# Side-chain requirements for a minibinder against the molybdopterin synthase sulfur carrier subunit

The binder covers a largely hydrophobic patch of β-strands on the molybdopterin synthase sulfur carrier subunit of green plants, together with neighbouring loops and the C-terminal tail. It is a helical protein of 76 residues that meets this surface mainly through helices 3 and 4. All structures and outcomes described here are computed predictions, untested by experiment.

Target sequence: MESQGKENDNVVVDVLFFARAREIAGVSQMKLELRASSTTRDCVEELLSRFPGLEEIKGVLIVALNHEYVCEPSQLKHGDEVALIPPVSGG

Starting binder: SKKEKVKEYREKLKELAKDPKKKEEAEKVLKEFVKFLKETDFESPEEQARALAEILEEVRKLGKSMFKFFLNLLNQ

Structure prediction before any mutation:
């Protein structure tokens, strides 16, 4: 029984940007609305679309979902936390 | 060597994970590790990512509160 506005089953996740990713995005945290059934891969692709500079580091990003290292696309649910962790800058 | 230092940090965290009462010691080790990351000239971004992933996996084993603590350190 959904069918409200634009995909009423959307999920909202908290995106955390670390180190170089934070510099590129210009924020340390944002909320991102994604379609239901979205995965961590879909989340990253949306972020690349919004922040094209992230292409610079996409090959070395570590993605964590709810404090667990993610090697494979994982399904997202409302309220999930997605951390983008690139190499840290030191000097 | 950089690899030996990462191994030392990993082994320290593994030992501390055996005793939940040593949370403060684990936090101190993580602070030292972040300083090490920032002060070390890694040969490539991939080299640092591997080092960071090794420690993140050990921190995940320590529990969610410690994982959040570590992520906050990375953002400071």
């Amino acid at each position: 029984m959904e069918s409200q506005g634009k995909e009423n089953d959307n999920v909202v996740v908290d995106v955390l940007f670390f180190a170089r990713a934070r510099e590129i995005a210009g924020v340390s945290q944002m909320k991102l609305e994604l379609r239901a059934s979205s995965t961590t891969r879909d989340c990253v692709e949306e972020l690349l679309s919004r922040f094209p500079g992230l292409e610079e580091i996409k090959g070395v990003l570590i993605v964590a979902l709810n404090h667990e290292y993610v090697c494979e696309p994982s399904q997202l649910k409302h309220g999930d936390e997605v951390a983008l962790i690139p190499p840290v800058s030191g000097g | 060597s950089k690899k030996e230092k990462v191994k030392e940090y990993r082994e320290k965290l593994k030992e501390l994970a055996k005793d939940p009462k040593k949370k403060e010691e684990a936090e101190k080790v993580l602070k030292e590790f972040v300083k090490f990351l920032k002060e070390t000239d890694f040969e490539s971004p991939e080299e640092q990512a591997r080092a960071l992933a090794e420690i993140l996996e050990e921190v995940r084993k320590l529990g969610k509160s410690m994982f959040k603590f570590f992520l906050n350190l990375l953002n400071q």

Each trial alters the parent sequence, the best binder so far, and is compared with it. Changes carry forward only where stated.

1. K38R/K68Y replaces two lysines: Lys38 grazes the target's tail, and Lys68 rests against target His67. The ranking is essentially unchanged, so the parent sequence stays. Arg38 meets target Val88 and Tyr68 hydrogen-bonds to target Glu81, without net benefit.

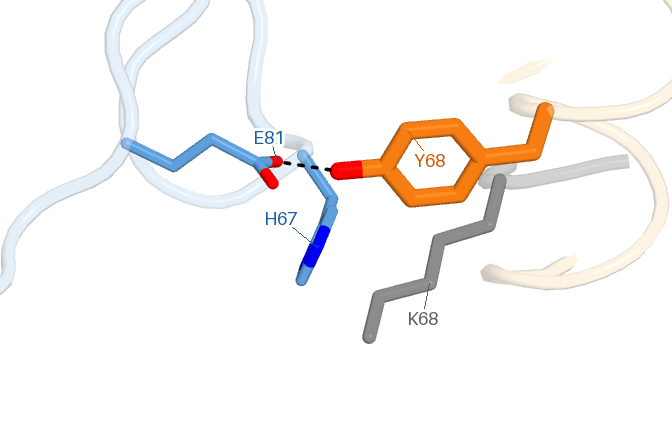
K68Y beside target His67 and Glu81, with the old side chain gray, the new one orange and target residues blue. Each close-up shows one of several predicted models, with close polar atoms joined by dashes; some don't hold up in repeat predictions, and the text doesn't count them.

2. Q48N/L52I/K68Y changes residues touching target Pro87 and Val88 (Gln48), Ile62 (Leu52) and His67 (Lys68). Predicted binding is stronger, and all three are kept. Asn48 retains a hydrogen bond to the target's Val88 backbone, Ile52 adds target Pro87, and Tyr68 hydrogen-bonds to target His67 and Glu81. A closer fit along both helices may explain the gain.

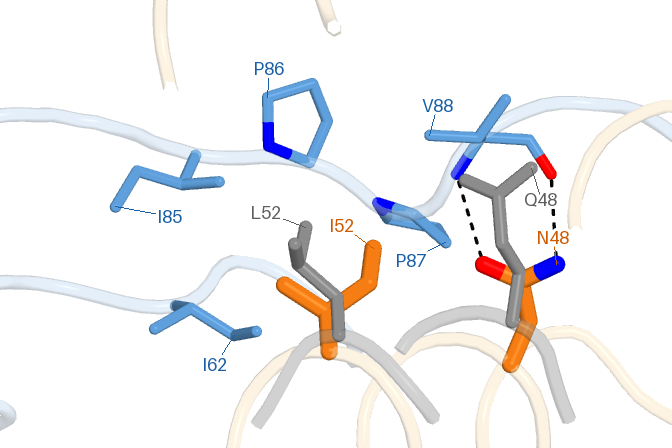
L52I and Q48N with target Ile62, Pro87 and Val88.

3. K2P/K21S alters helix 1 and a loop, where neither lysine has a steady target contact. The variant ranks higher and becomes the parent sequence. The new residues also lie off the interface, and small contact shifts elsewhere offer no clear explanation.

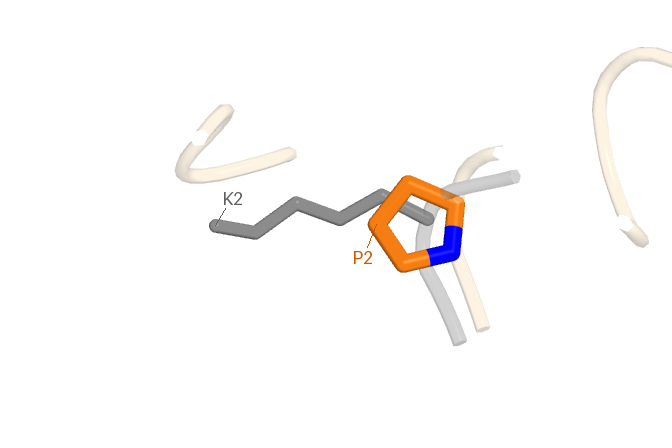
K2P, with no target residue nearby.

4. In K64S/N75F, the outgoing Lys64 touches target His67, while Asn75 lies against target Phe18 and hydrogen-bonds to the Ala19 backbone. Predicted affinity decreases. Ser64 still meets His67 and Phe75 reaches more hydrophobic surface, but that may not repay the lost hydrogen bond.

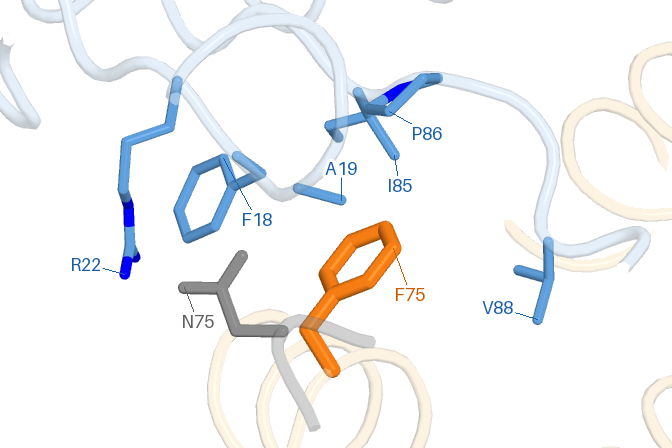
N75F among target Phe18, Ala19, Ile85, Pro86 and Val88.

5. F67N/Y68T replaces two aromatics on helix 4: Phe67 covers target Ala64 and His67, and Tyr68 bonds to target His67 and Glu81. The design ranks far lower. No reliable binding pose emerges, perhaps because small polar groups cannot fill the space the rings occupied.

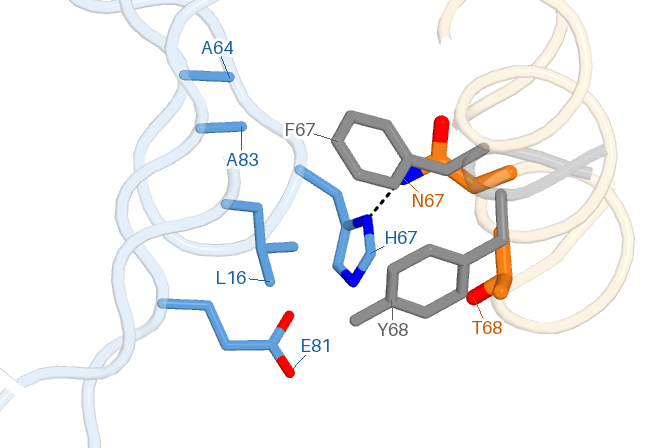
F67N and Y68T near target Ala64, His67 and Glu81.

6. L62K/M66F/L71I changes two residues without steady target contacts, plus Leu71, which sits against target Phe18 and Ile85. Predicted binding is much weaker, and the binder's placement is uncertain. Branched isoleucine may fit poorly, or the other changes may disturb the binder's fold.

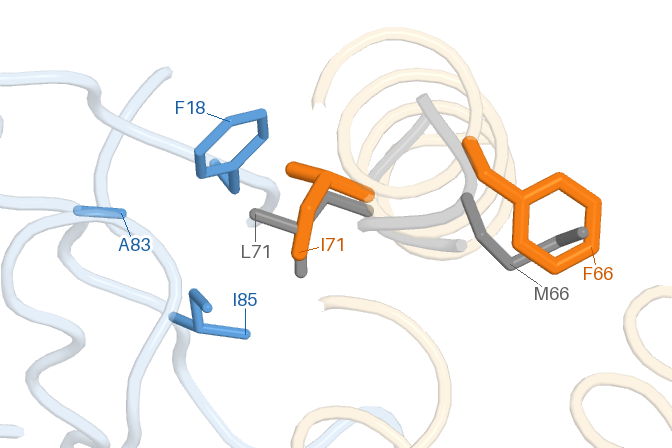
L71I and M66F with target Phe18, Ala83 and Ile85.

7. K64H/N75I exchanges the lysine beside target His67 and the asparagine bonded to target Ala19. The variant is predicted to bind far worse and cannot be placed with confidence. Isoleucine's side chain cannot hydrogen-bond, which may contribute.

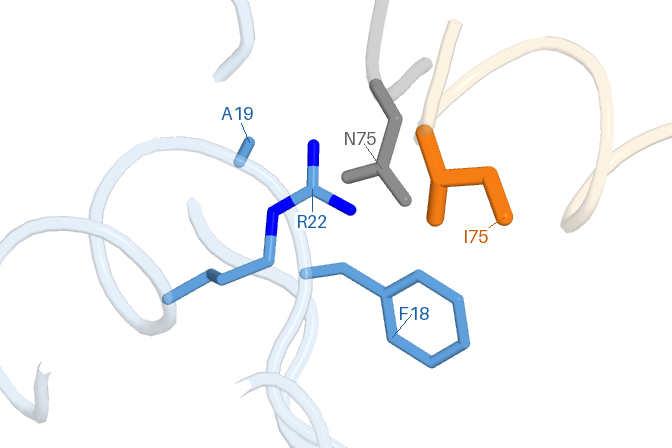
N75I facing target Phe18, Ala19 and Arg22.

8. K38A/E46S/L71K alters contacts with target Val88 (Lys38), Val60 (Glu46), and Phe18 and Ile85 (Leu71). Predicted affinity decreases sharply. Ala38 and Ser46 only skim the target, while Lys71 leaves Ile85 and bonds to the target's Ser28 backbone. A charge on this hydrophobic patch is probably costly, though the shortened side chains may also matter.

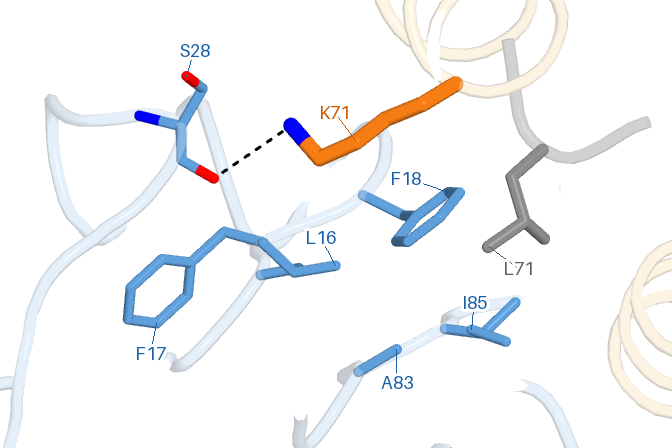
L71K with target Leu16, Phe18, Ser28 and Ile85.

9. N48Y/A53I/Y68K replaces Asn48 at the target's tail, Ala53 against target Tyr69, and Tyr68 at target His67 and Glu81. It ranks far lower, with no dependable pose. Crowding along helix 3 and loss of the tyrosine's bonds are both plausible causes.

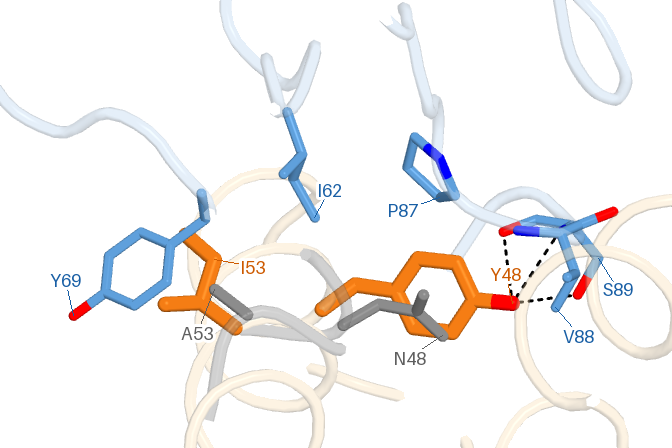
N48Y and A53I near target Tyr69, Pro87 and Val88.

10. P45V/N75I changes Pro45, which brushes target Val60 and Pro87, and Asn75, the partner of target Ala19. Predicted binding is far weaker and the arrangement unresolved. Sharing N75I with trial 7 casts suspicion on that change without isolating it.

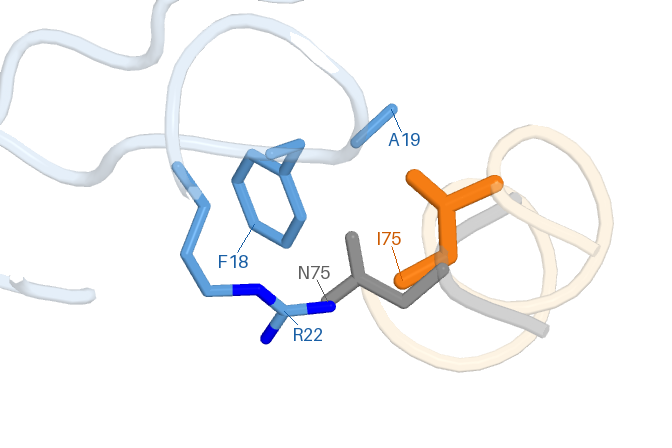
N75I alongside target Phe18, Ala19 and Arg22.

11. K64R/L74V/N75L acts on helix 4 residues touching target His67, Val88, and Phe18 and Ala19, respectively. The design ranks far below the parent sequence and has no trustworthy pose. Again, a nonpolar residue 75 may forfeit a useful hydrogen bond.

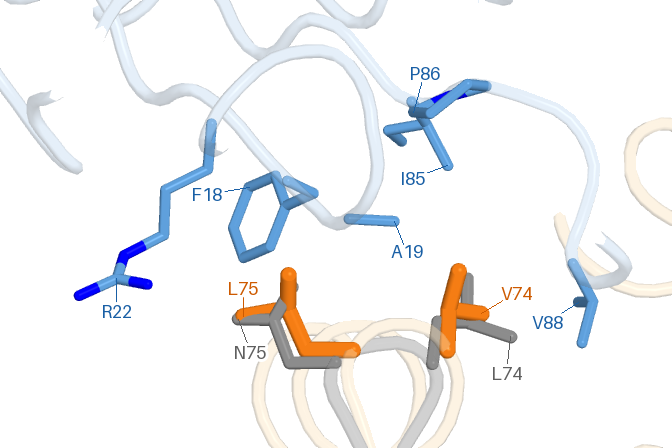
N75L and L74V with target Phe18, Ala19 and Val88.

12. D41P/P45E/N75D changes a loop residue off the interface, the lightly contacting Pro45, and Asn75 at target Phe18 and Ala19. Predicted affinity increases, and the set carries forward. Asp75 preserves those contacts and adds a salt bridge to target Arg22, while Glu45 leans on target Val60 and Pro87. The charge pair is a likely contributor, although Pro41 could also stiffen the binder's loop.

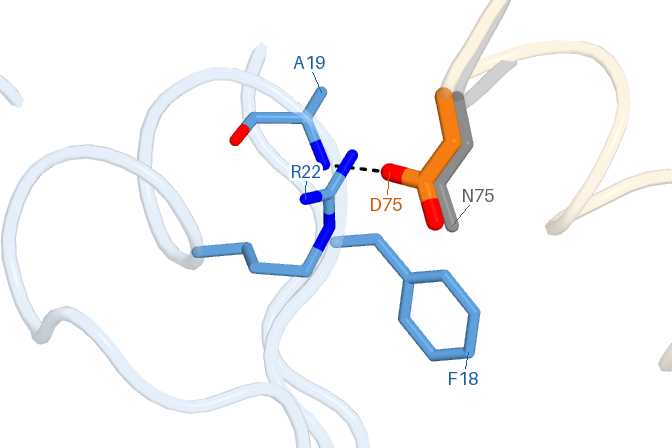
N75D beside target Phe18, Ala19 and Arg22.

13. E11K/L71M/N72S involves Glu11, away from the interface, Leu71, on target Phe18 and Ile85, and Asn72, which grazes that phenylalanine. The variant is predicted to bind better and is adopted. Met71 keeps the same partners, and the other two make no steady contact. Flexible methionine may fit more comfortably, but the contacts do not settle the cause.

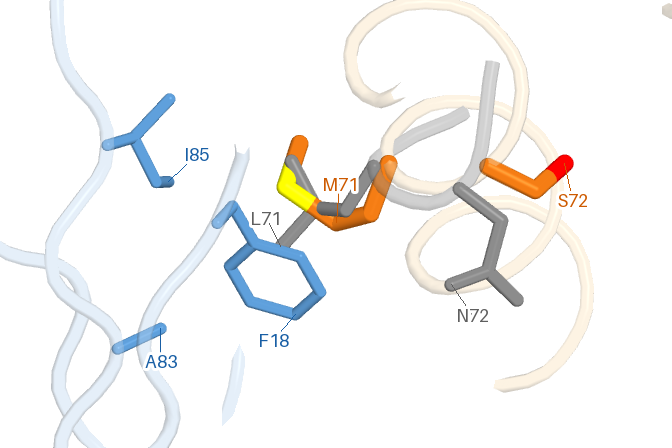
L71M and N72S with target Phe18, Ala83 and Ile85.

14. K38M/F67H replaces the lysine on target Val88 and the phenylalanine on target Ala64 and His67. Predicted binding is much weaker, with no well-defined pose. Histidine may be too polar for the site that phenylalanine fills.

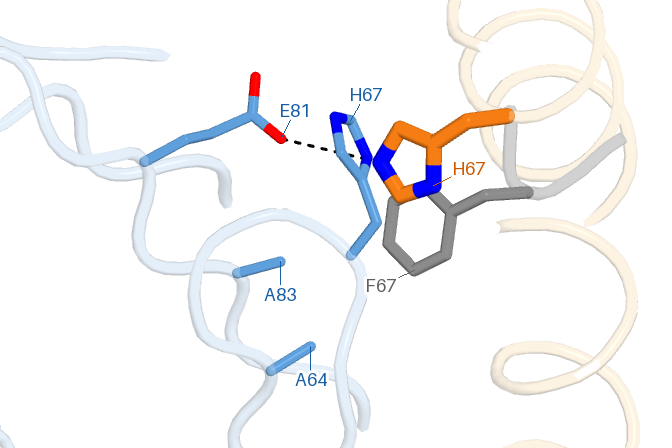
Binder F67H near target Ala64, His67 and Ala83.

15. K61L/S65E changes residues on helices 3 and 4 that lack steady target contacts. The result ranks higher and becomes the parent sequence. Neither new residue engages the target, but binder Leu56 now meets target Tyr69, suggesting an indirect effect on helix packing.

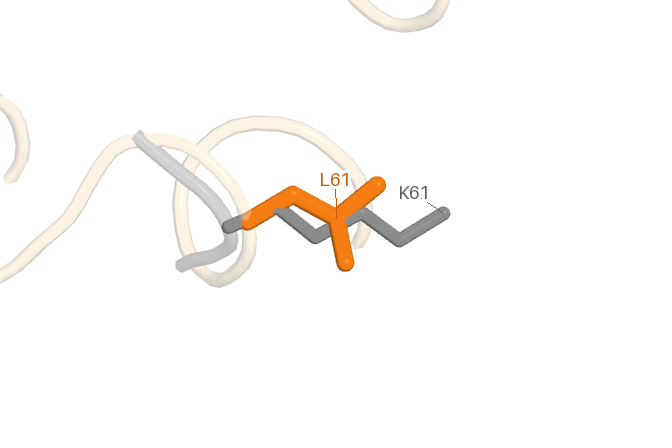
K61L, with no target residue close enough to show.

16. A53F/K64T/L74V alters residues lying against target Tyr69, His67 and Val88, respectively. Predicted affinity decreases greatly. Yet those contacts persist, Phe53 also reaches target Ile62 and Cys71, and new polar links form elsewhere. The contacts do not explain the loss, though strain from the bulky ring is possible.

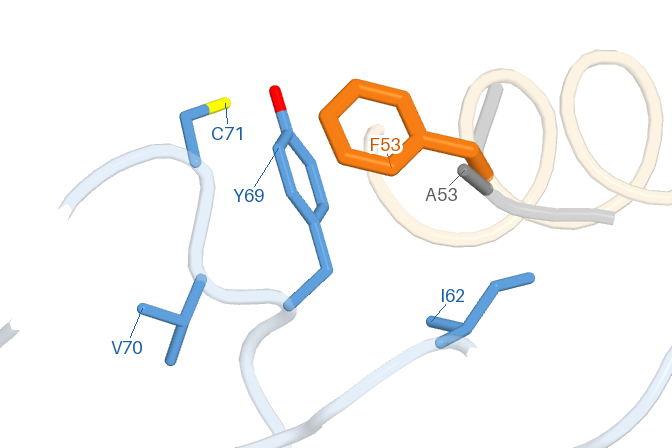
A53F among target Ile62, Tyr69 and Cys71.

17. I52K/Y68R/D75N replaces Ile52 on target Ile62 and Pro87, Tyr68 at target His67 and Glu81, and Asp75, paired with target Arg22. The variant ranks far lower and lacks a reliable pose. Burying a lysine while giving up an aromatic ring and a salt bridge could account for this.

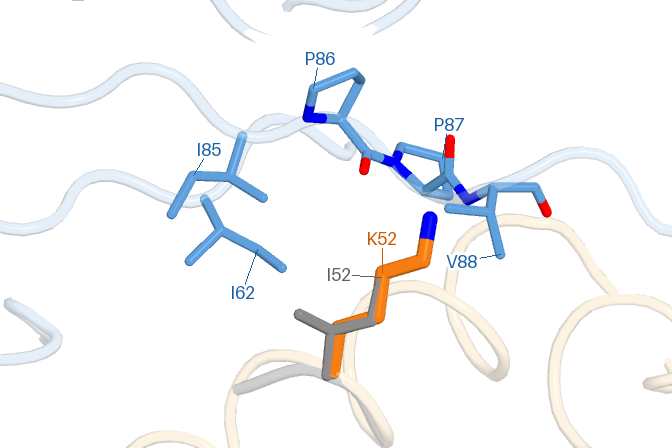
I52K laid onto the parent's pose, near target Ile62 and Pro87.

18. E45F/E46D/F67H changes two glutamates near target Val60, along with Phe67, which now touches target Ala64, His67 and Ile85. The design is predicted to bind far worse, and its placement is doubtful. The parallel with trial 14 implicates F67H, though neither trial tests it alone.

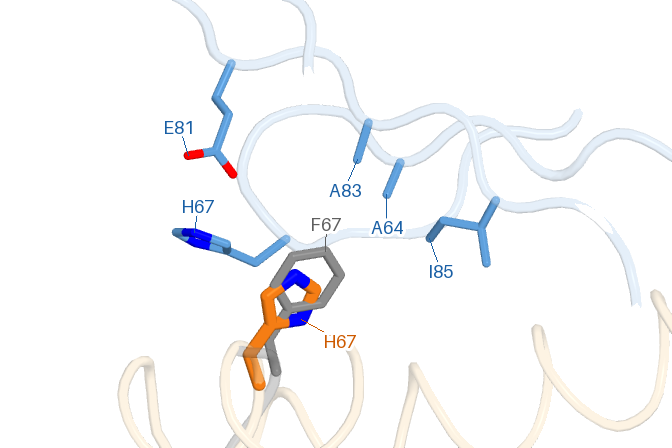
Binder F67H with target Ala64, His67 and Ile85.

19. N48Q/D75N restores two starting residues, replacing Asn48 at target Pro87 and Val88, and Asp75 at target Phe18, Ala19 and Arg22. Predicted binding is weaker. Both backbone hydrogen bonds survive, but the salt bridge disappears and binder Ile52 loses target Pro87. Either loss could contribute.

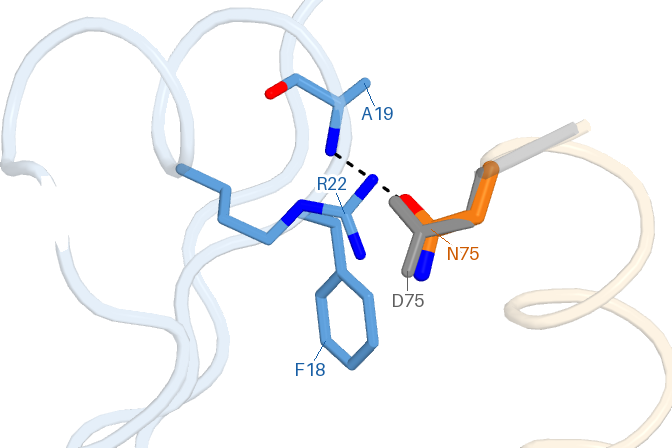
D75N beside target Phe18, Ala19 and Arg22.

The best design comes from trial 15 and carries K2P/E11K/K21S/D41P/P45E/Q48N/L52I/K61L/S65E/K68Y/L71M/N72S/N75D. It ranks far higher than the starting binder, and its interface is predicted with confidence.

Final binder: SPKEKVKEYRKKLKELAKDPSKKEEAEKVLKEFVKFLKETPFESEEENARAIAEILEEVRLLGKEMFYFFMSLLDQ

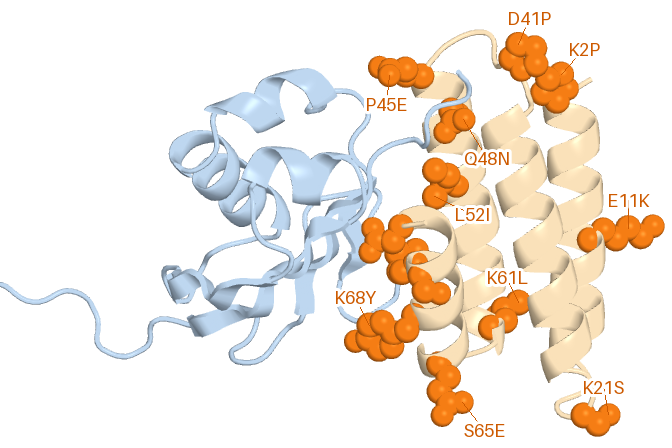
The final complex, with the target pale blue, the binder pale orange and side chains that differ from the start as orange spheres.

The predictions favor a hydrophobic centre bordered by specific polar contacts, although every change was tried in combination. On binder helix 4, this means Phe67 over target Ala64, His67 and Ile85, a nonpolar residue such as Met71 on target Phe18 and Ile85, and Leu74 on target Val88. At the borders, Tyr68 bonds to target His67 and Glu81, and Asp75 serves both the target's Ala19 backbone and its Arg22. On helix 3, the favored residues are Asn48 for the backbone of the target's tail, Ile52 for target Ile62 and Pro87, and a small Ala53 beside target Tyr69.

The predictions argue against lysine at binder position 52 or 71, polar residues at 67, bulky ones at 53 and nonpolar ones at 75. Additional contacts alone do not ensure a higher rank, and positions outside the interface can also improve predicted binding.